The nanobody covered a patch of the flagellar protein FliT from Comamonadaceae where a loop, carrying arginine and aspartate side chains, adjoined a helical face rich in aromatic and aliphatic residues. All structures and binding effects described here came from computation rather than measurement.

Target sequence: MPEADLVAIAAHLHVLLRRNAGRVTDTEWMAVNVEYAQAIIAFARQHAERNPAADLLEWAGKLEQAWLDHLNREQRVPLVQRASDMLRQRVEAKKYIGSLR

Starting nanobody: QVQLQESGGGLVQAGGSLKLSCTASGLTFSVYSMGWFRQIARKKREFVASISAKGGRTNYLDSVKGRFIISRDDAKNTLYLQMNSLKPEDTAVYYCAADLFPDRPFRERDDVYWGQGTQVTVSS

Here is the predicted structure of the unmutated complex.
């Protein structure tokens, strides 16, 4: 399931890319595949170098930040669950550092 | 720094087969739609085949349908074109193309990456 923030930002960038660059993108794919999103962000930034578009740069940056936040949340969810499990099993708290990978 | 390098061209007798390869570098291959075009001297490049990044959907020029098979190996950053039952009219320079925007027809545009081409010659 793509996150709502990613979908909303991707949809806005989709509109800007169509308007400013005449390019149709896959909004859902931008929201679920970081490699596609990064390729689209790179295109948007390169296009703006040749054809100034402040809104395009702004929303490319928003998509990038939303992806960074999403990836950070995914990493923290497993760590929080492991910490909770170790606190229930008082003996296991010290092992958690070695298994955070 | 995007580079597309074709290989596998050559001289073959009519009815024969060739397999073309195109190795890509400097891009995230898995998110690009890929295609093959061919050019006969002094004519515009003609679409031959494409394969989408998402879903692997293929399209073919009518005259090569059933004879040519496009495929991709994302782990090797390589696009292929298996050409069977070759005819003299298939003689051309074959070009690999990469396009980030798969919802449009492949065309000669400045934001499509192109290889340098490989010659295929089919003799009678």
């Amino acid at each position: 399931m793509p996150e709502a923030d990613l979908v909303a930002i991707a949809a806005h960038l989709h509109v800007l890319l169509r308007r400013n660059a005449g390019r149709v993108t896959d909004t859902e794919w931008m929201a679920v595949n970081v490699e596609y999103a990064q390729a689209i962000i790179a295109f948007a930034r390169q296009h703006a170098e040749r054809n100034p578009a402040a809104d395009l740069l702004e929303w490319a940056g928003k998509l990038e930040q939303a992806w960074l936040d999403h990836l950070n949340r995914e990493q923290r969810v497993p760590l929080v669950q492991r910490a909770s499990d170790m606190l229930r099993q008082r003996v296991e708290a010290k092992k958690y550092i070695g298994s955070l990978r | 720094q995007v580079q597309l390098q074709e290989s596998g061209g050559g001289l073959v007798q009519a009815g024969g087969s060739l397999k073309l390869s195109c190795t890509a570098s400097g891009l995230t291959f898995s998110v690009y739609s890929m295609g093959w075009f061919r050019q006969i001297a002094r004519k515009k490049r003609e679409f031959v085949a494409s394969i989408s990044a998402k879903g692997g959907r293929t399209n073919y020029l009518d005259s090569v349908k059933g004879r040519f098979i496009i495929s991709r190996d994302d782990a090797k950053n390589t696009l292929y074109l298996q050409m069977n039952s070759l005819k003299p009219e298939d003689t051309a320079v074959y070009y690999c193309a990469a396009d980030l925007f798969p919802d449009r027809p492949f065309r000669e545009r400045d934001d499509v990456y192109w290889g340098q081409g490989t010659q295929v010659t089919v003799s009678s």

Residues were numbered sequentially along each chain, without an antibody numbering scheme. Every mutation was in the nanobody, and each candidate was built on and compared with the best design so far, the incumbent.

Candidate 1 changed Leu100 to Gly and Asp111 to Ile in CDR3. Leu100 had rested on target Tyr36, Ala39 and Ile40, while Asp111 had formed a salt bridge with target Arg23 and touched Phe43. With these mutations, binding was predicted to be severely compromised. No reliable pose emerged, plausibly because a hydrophobic anchor and a charge pair were removed together.

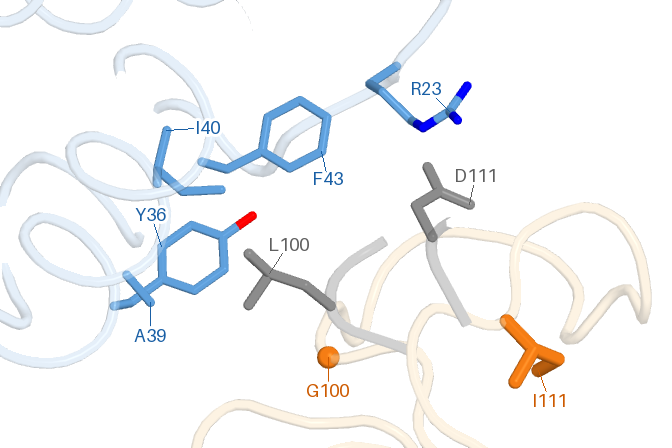
Leu100 to Gly and Asp111 to Ile on the incumbent's pose near target Arg23, Tyr36 and Phe43, with old side chains gray, new ones orange and target residues blue. Only one of the repeated predictions is pictured each time, with dashes for its possible hydrogen bonds; the description keeps to bonds found in a majority of the models.

Candidate 2 changed Phe101 to Met and Asp111 to Arg. The CDR3 phenylalanine had lain against target Arg23, Thr25 and Phe43, and the aspartate had paired with Arg23. Predicted binding dropped. In a shifted pose, Met101 met only target Val24 and Thr25, and Arg111 grazed the like-charged Arg23. Gains elsewhere, including a backbone hydrogen bond from Leu100 to target Tyr36, apparently did not compensate.

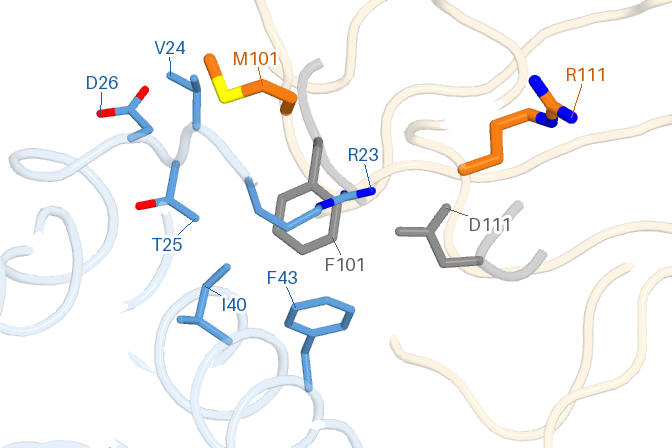
Phe101 to Met and Asp111 to Arg near target Arg23, Val24, Thr25 and Phe43.

Candidate 3 changed Val31 to His and Arg109 to Asp. Val31, in CDR1, had nestled against target Trp29, Glu35 and Tyr36; Arg109, in CDR3, had leaned on target Arg23 despite their shared charge. The computed effect on binding was a large reduction. The complex could not be placed with confidence. Aspartate should have suited Arg23 electrostatically, so the bulkier histidine or lost arginine packing may have been responsible.

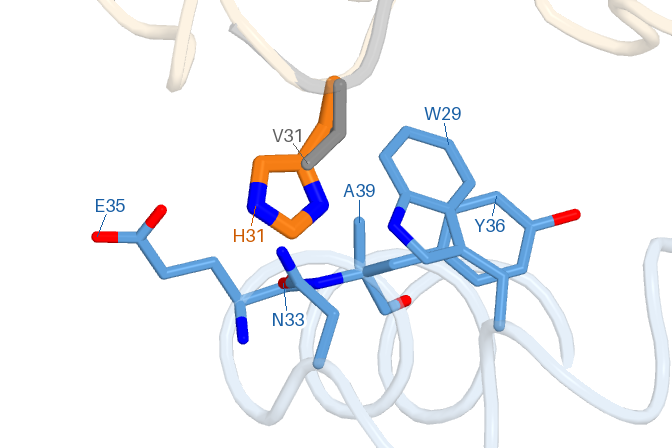
Val31 to His on the incumbent's pose near target Trp29, Glu35 and Tyr36.

Candidate 4 changed Val31 to Ala, Leu100 to Gly and Asp111 to Pro, replacing the aliphatic residues flanking target Tyr36 and a partner of target Arg23. Had these mutations been made, the expected binding would have been greatly weakened. No dependable pose was found, consistent with too little side chain remaining to cover the helical face.

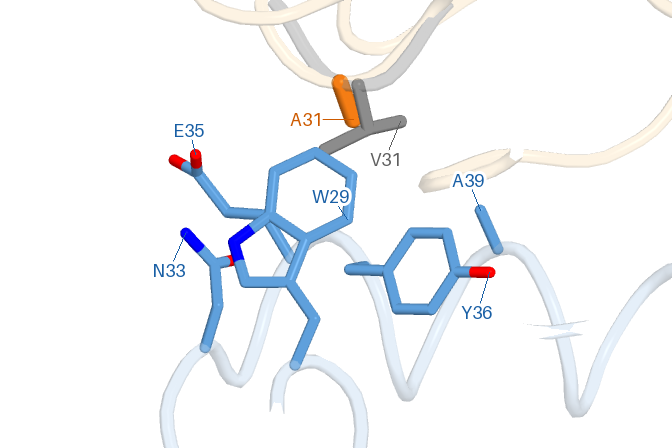
Val31 to Ala on the incumbent's pose near target Trp29, Glu35 and Tyr36.

Candidate 5 changed Val31 to Trp and Leu100 to Tyr, at the same positions beside target Tyr36. Modelled binding fell sharply. The pose was unresolved, suggesting that large rings did not fit where the compact aliphatic groups had sat.

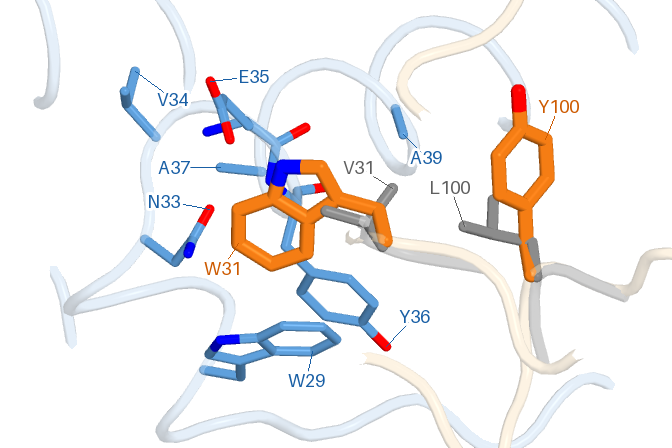
Val31 to Trp and Leu100 to Tyr on the incumbent's pose near target Trp29, Tyr36 and Ala39.

Candidate 6 changed Val31 to Ser and, in CDR3, Arg104 to Met. The valine had touched target Trp29, Glu35 and Tyr36, whereas the arginine had no lasting contact. The predicted effect, relative to the incumbent, was a large reduction in binding. Ser31 retained only Tyr36, and Met104 stayed clear of the target. Lost nonpolar packing at position 31 was the likelier cause, though it was not isolated.

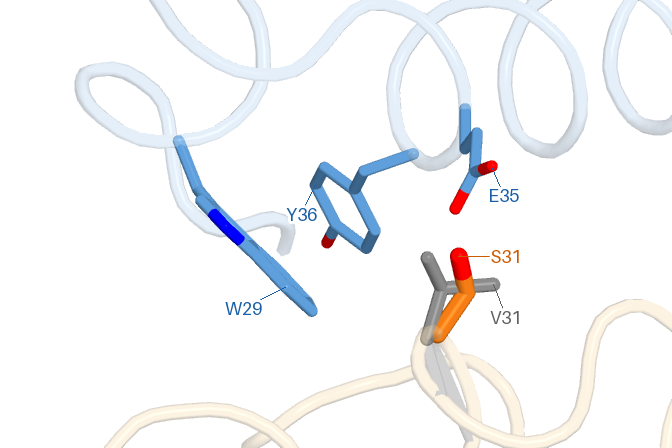
Val31 to Ser near target Trp29, Glu35 and Tyr36, with the old binder overlaid on the new pose.

Candidate 7 changed Val31 to Leu and Leu100 to Ile, at the residues covering the target's helical face from Trp29 to Ile40. With this pair, binding was expected to be badly impaired. No credible pose remained. Because both replacements were still hydrophobic, side-chain length and branching seemed to matter at one or both sites.

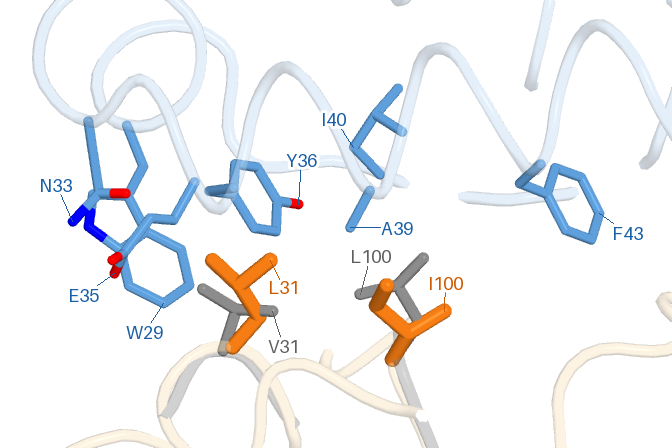
Val31 to Leu and Leu100 to Ile on the incumbent's pose near target Trp29, Tyr36 and Ile40.

Candidate 8 changed Ser33 to Thr in CDR1 and Arg104 to Glu in CDR3; neither original residue had consistently touched the target. Predicted binding rose, and this candidate became the incumbent. The new residues made no persistent contact either, so the interface did not explain the gain, although a less positive CDR3 might have suited the neighborhood of target Arg23.

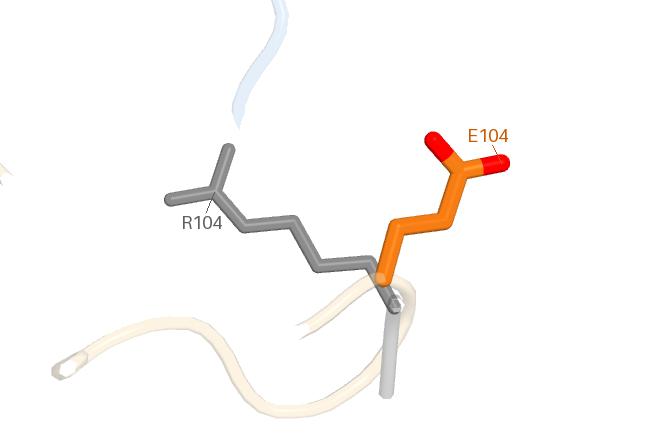
Arg104 to Glu, with the old binder overlaid on the new pose and no target residue close enough to draw.

Candidate 9 changed Thr33 back to Ser, Lys54 to Pro and Pro105 to Glu. Only Lys54, in CDR2, had engaged the target, pairing with Asp26 and resting on Trp29. The computed effect on binding was a steep reduction. Pro54 kept Trp29 but lost the salt bridge, and nanobody Asp103 lost its contact with target Val24. Moving prolines into and out of loops may also have altered their shapes.

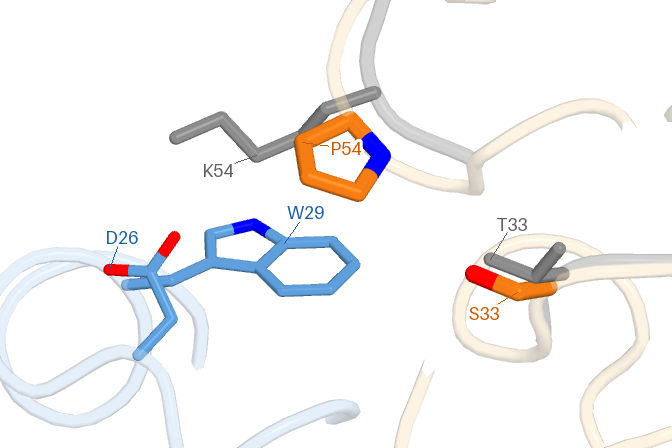
Lys54 to Pro and Thr33 to Ser near target Asp26 and Trp29.

Candidate 10 changed Asp110 to Asn and Asp111 to Asn. Both CDR3 aspartates had formed salt bridges with target Arg23; Asp110 had also paired with target Arg50, and Asp111 had touched Phe43. Were both amides introduced, the prediction was for weaker binding. Asn110 made a backbone hydrogen bond to Arg23, and Asn111 only brushed Arg23 and Phe43. As size was nearly conserved, the lost charge was the probable cause.

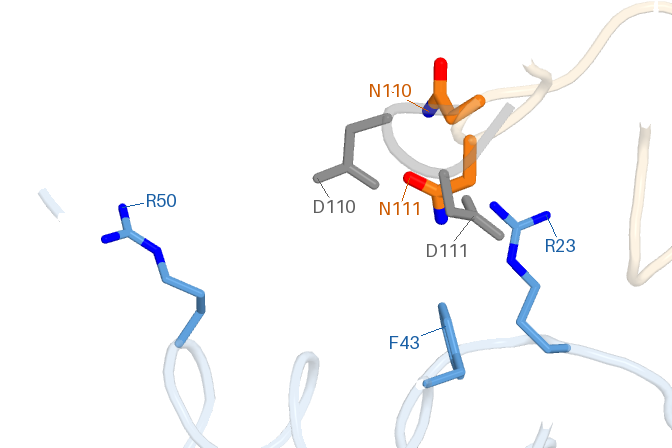
Asp110 to Asn and Asp111 to Asn near target Arg23, Phe43 and Arg50.

Candidate 11 changed Pro102 to Val, Phe106 to Leu and Arg107 to Ser, all CDR3 positions without regular target contact. Modelled binding rose, and all three mutations were carried forward. In a shifted pose, Val102 packed against target Val24 and Thr25 and formed a backbone-to-backbone hydrogen bond with Val24. Nanobody Asp99 gained a salt bridge to target Arg23, Asp103 packed against that arginine, and Phe101 reached target Val24. Replacing proline frees a backbone NH, which may have allowed the loops to pair, although Leu106 and Ser107 could have contributed without touching the target.

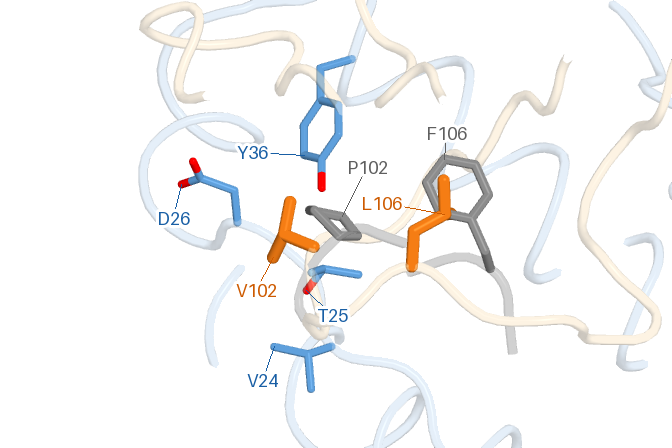
Pro102 to Val and Phe106 to Leu near target Val24 and Thr25, with the old binder overlaid on the new pose.

Candidate 12 changed Lys54 to Arg and Phe101 to Trp. The lysine had engaged target Asp26 and Trp29, and the phenylalanine now spanned target Arg23, Val24, Thr25, Ile40 and Phe43. The predicted effect on binding was a reduction. Arg54 added a salt bridge to target Glu28, but the pose moved and Trp101 lost Val24. Asp99 and Asp103 lost contacts with target Arg23, as did Leu100 with target Tyr36, perhaps because the larger ring displaced CDR3.

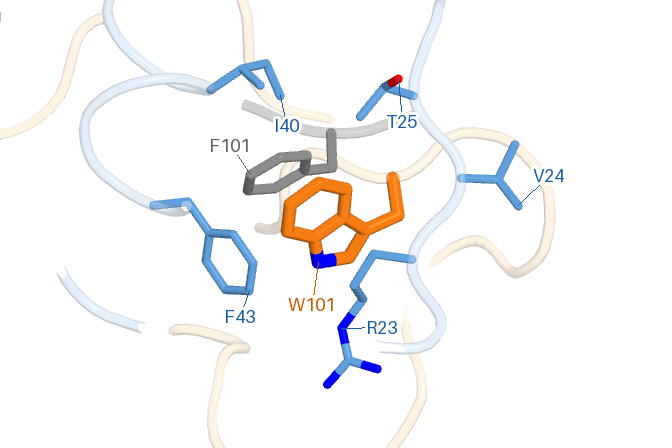
Phe101 to Trp near target Arg23, Val24, Thr25, Ile40 and Phe43.

Candidate 13 changed Pro105 to Met and Val112 to Ile, at CDR3 positions that had made no sustained target contact. With these mutations, binding was expected to improve, and the candidate replaced the incumbent. Met105 remained off the interface and Ile112 only skimmed target Arg23, so direct contacts explained little of the gain.

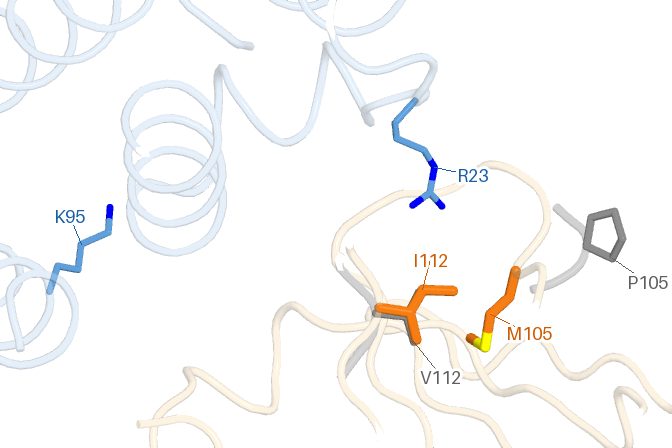
Val112 to Ile and Pro105 to Met near target Arg23 and Lys95.

Candidate 14 changed Thr28 to Ala, Lys54 to Gln and Phe101 to Tyr. Thr28, in CDR1, had touched target Glu35, Lys54 now only rested on target Trp29, and Phe101 had bridged the target's loop and helix. Computed binding dropped steeply. Gln54 kept Trp29, but Ala28 lost Glu35, and Tyr101 lost Ile40 and Phe43, possibly because its hydroxyl suited that nonpolar site poorly. Nanobody Leu100 and Tyr113 reached target Phe43, while Asp111 lost it.

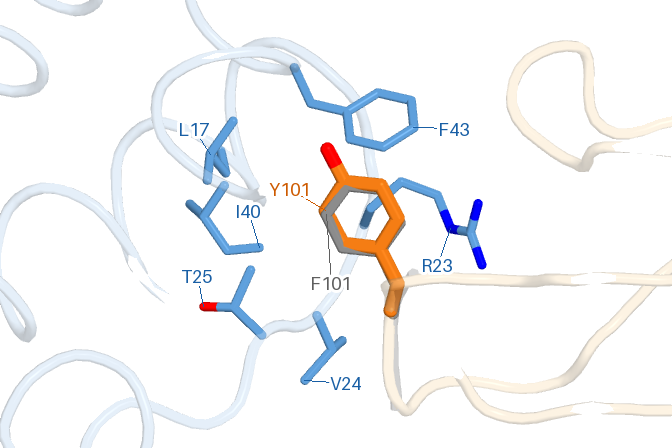
Phe101 to Tyr near target Arg23, Val24, Thr25, Ile40 and Phe43.

Candidate 15 changed Asp103 to Glu and Asp111 to Glu. Both aspartates had paired with target Arg23; Asp103 had also hydrogen-bonded to the backbone of target Val24, and Asp111 had touched Phe43. The modelled effect on binding was a large reduction. The glutamates kept the same contacts, which therefore did not account for the loss; the longer side chains may have cost flexibility or added strain.

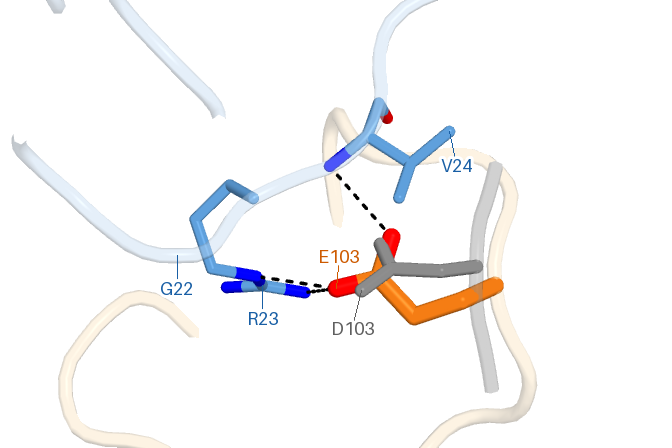
Asp103 to Glu near target Gly22, Arg23 and Val24.

Candidate 16 changed Leu100 to Arg, Asp103 to Gly and Asp111 to Met. The leucine had covered target Tyr36, Ala39 and Ile40, and both aspartates had paired with target Arg23. Had these been made, predicted binding would have been severely compromised. No trustworthy pose was obtained, probably because charge was placed on a nonpolar surface while partners of Arg23 were removed.

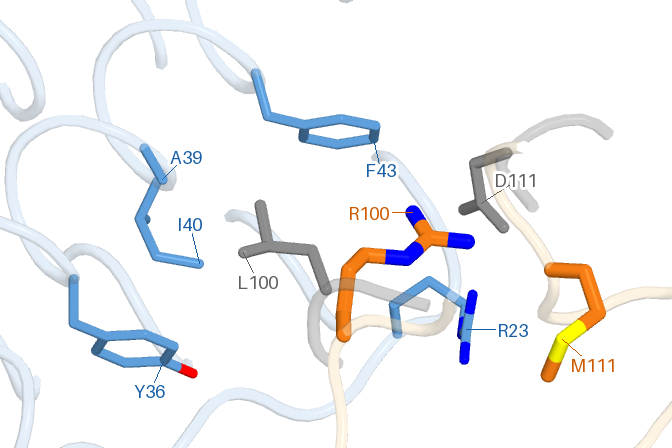
Leu100 to Arg and Asp111 to Met on the incumbent's pose near target Arg23, Tyr36, Ile40 and Phe43.

Candidate 17 changed Thr28 to Val and Asp99 to Arg. The threonine had touched target Glu35, and the CDR3 aspartate had formed a salt bridge with target Arg23. Predicted binding fell markedly. The pose became uncertain; repulsion from Arg23 was a plausible reason, although loss of the threonine hydroxyl could have contributed.

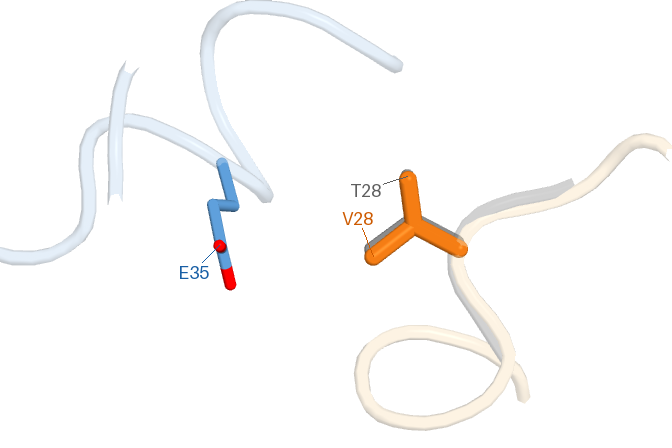
Thr28 to Val on the incumbent's pose near target Glu35.

Candidate 18 changed Ser30 to Asn, Phe101 to Leu and Arg109 to Lys. Ser30, in CDR1, had grazed target Trp29 and Glu35, Phe101 had spanned loop and helix, and Arg109 had leaned on target Arg23. The computed effect on binding was a large reduction. Asn30 hydrogen-bonded to target Glu35, Lys109 to the backbone of target Gly22, and Asp111 paired with target Arg50. However, Leu101 retained only Arg23, Val102 stopped packing on target Val24, and Asp103 lost Arg23. The new polar contacts apparently could not offset this loosening of CDR3.

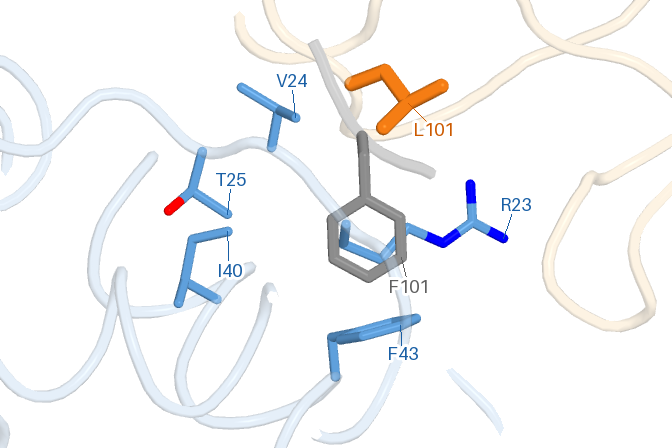
Phe101 to Leu near target Arg23, Val24, Thr25, Ile40 and Phe43.

The best design overall was candidate 13, which had a confidently modelled interface and was predicted to bind far better than the starting nanobody. It carried Ser33 to Thr, Pro102 to Val, Arg104 to Glu, Pro105 to Met, Phe106 to Leu, Arg107 to Ser and Val112 to Ile.

Final nanobody: QVQLQESGGGLVQAGGSLKLSCTASGLTFSVYTMGWFRQIARKKREFVASISAKGGRTNYLDSVKGRFIISRDDAKNTLYLQMNSLKPEDTAVYYCAADLFVDEMLSERDDIYWGQGTQVTVSS

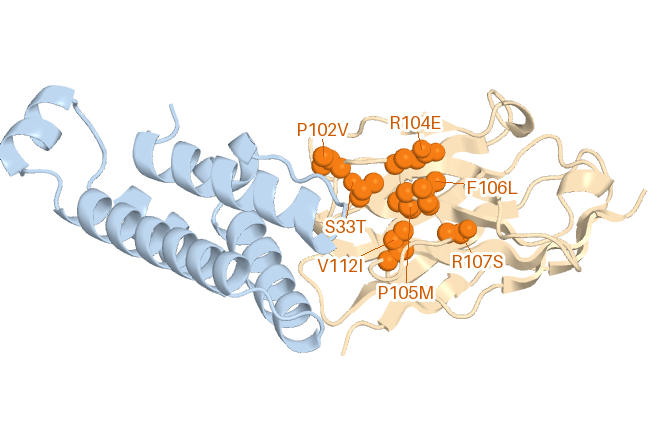
The final complex, with the target pale blue, the nanobody pale orange and side chains differing from the start as orange spheres.

Taken together, the predictions favored short acidic side chains at nanobody positions 99, 103 and 111 around target Arg23, with Val102 pairing along the backbone of target Val24. They favored phenylalanine at 101, between the target's loop and its Ile40 and Phe43, and closely fitted aliphatic residues on the helical face: Val31 against target Trp29, Glu35 and Tyr36, and Leu100 against target Tyr36, Ala39 and Ile40. Nanobody Thr28, Ala53 and Lys54 completed the rim at target Glu35 and Trp29.

Because mutations always came in groups, these preferences were inferences. The predicted gains all came from positions that had lacked stable target contact. The predictions argued against resizing or reshaping the side chains at 31, 100 and 101, against neutralizing, reversing or lengthening the aspartates facing target Arg23, and against trading central CDR3 packing for extra polar contacts at the rim.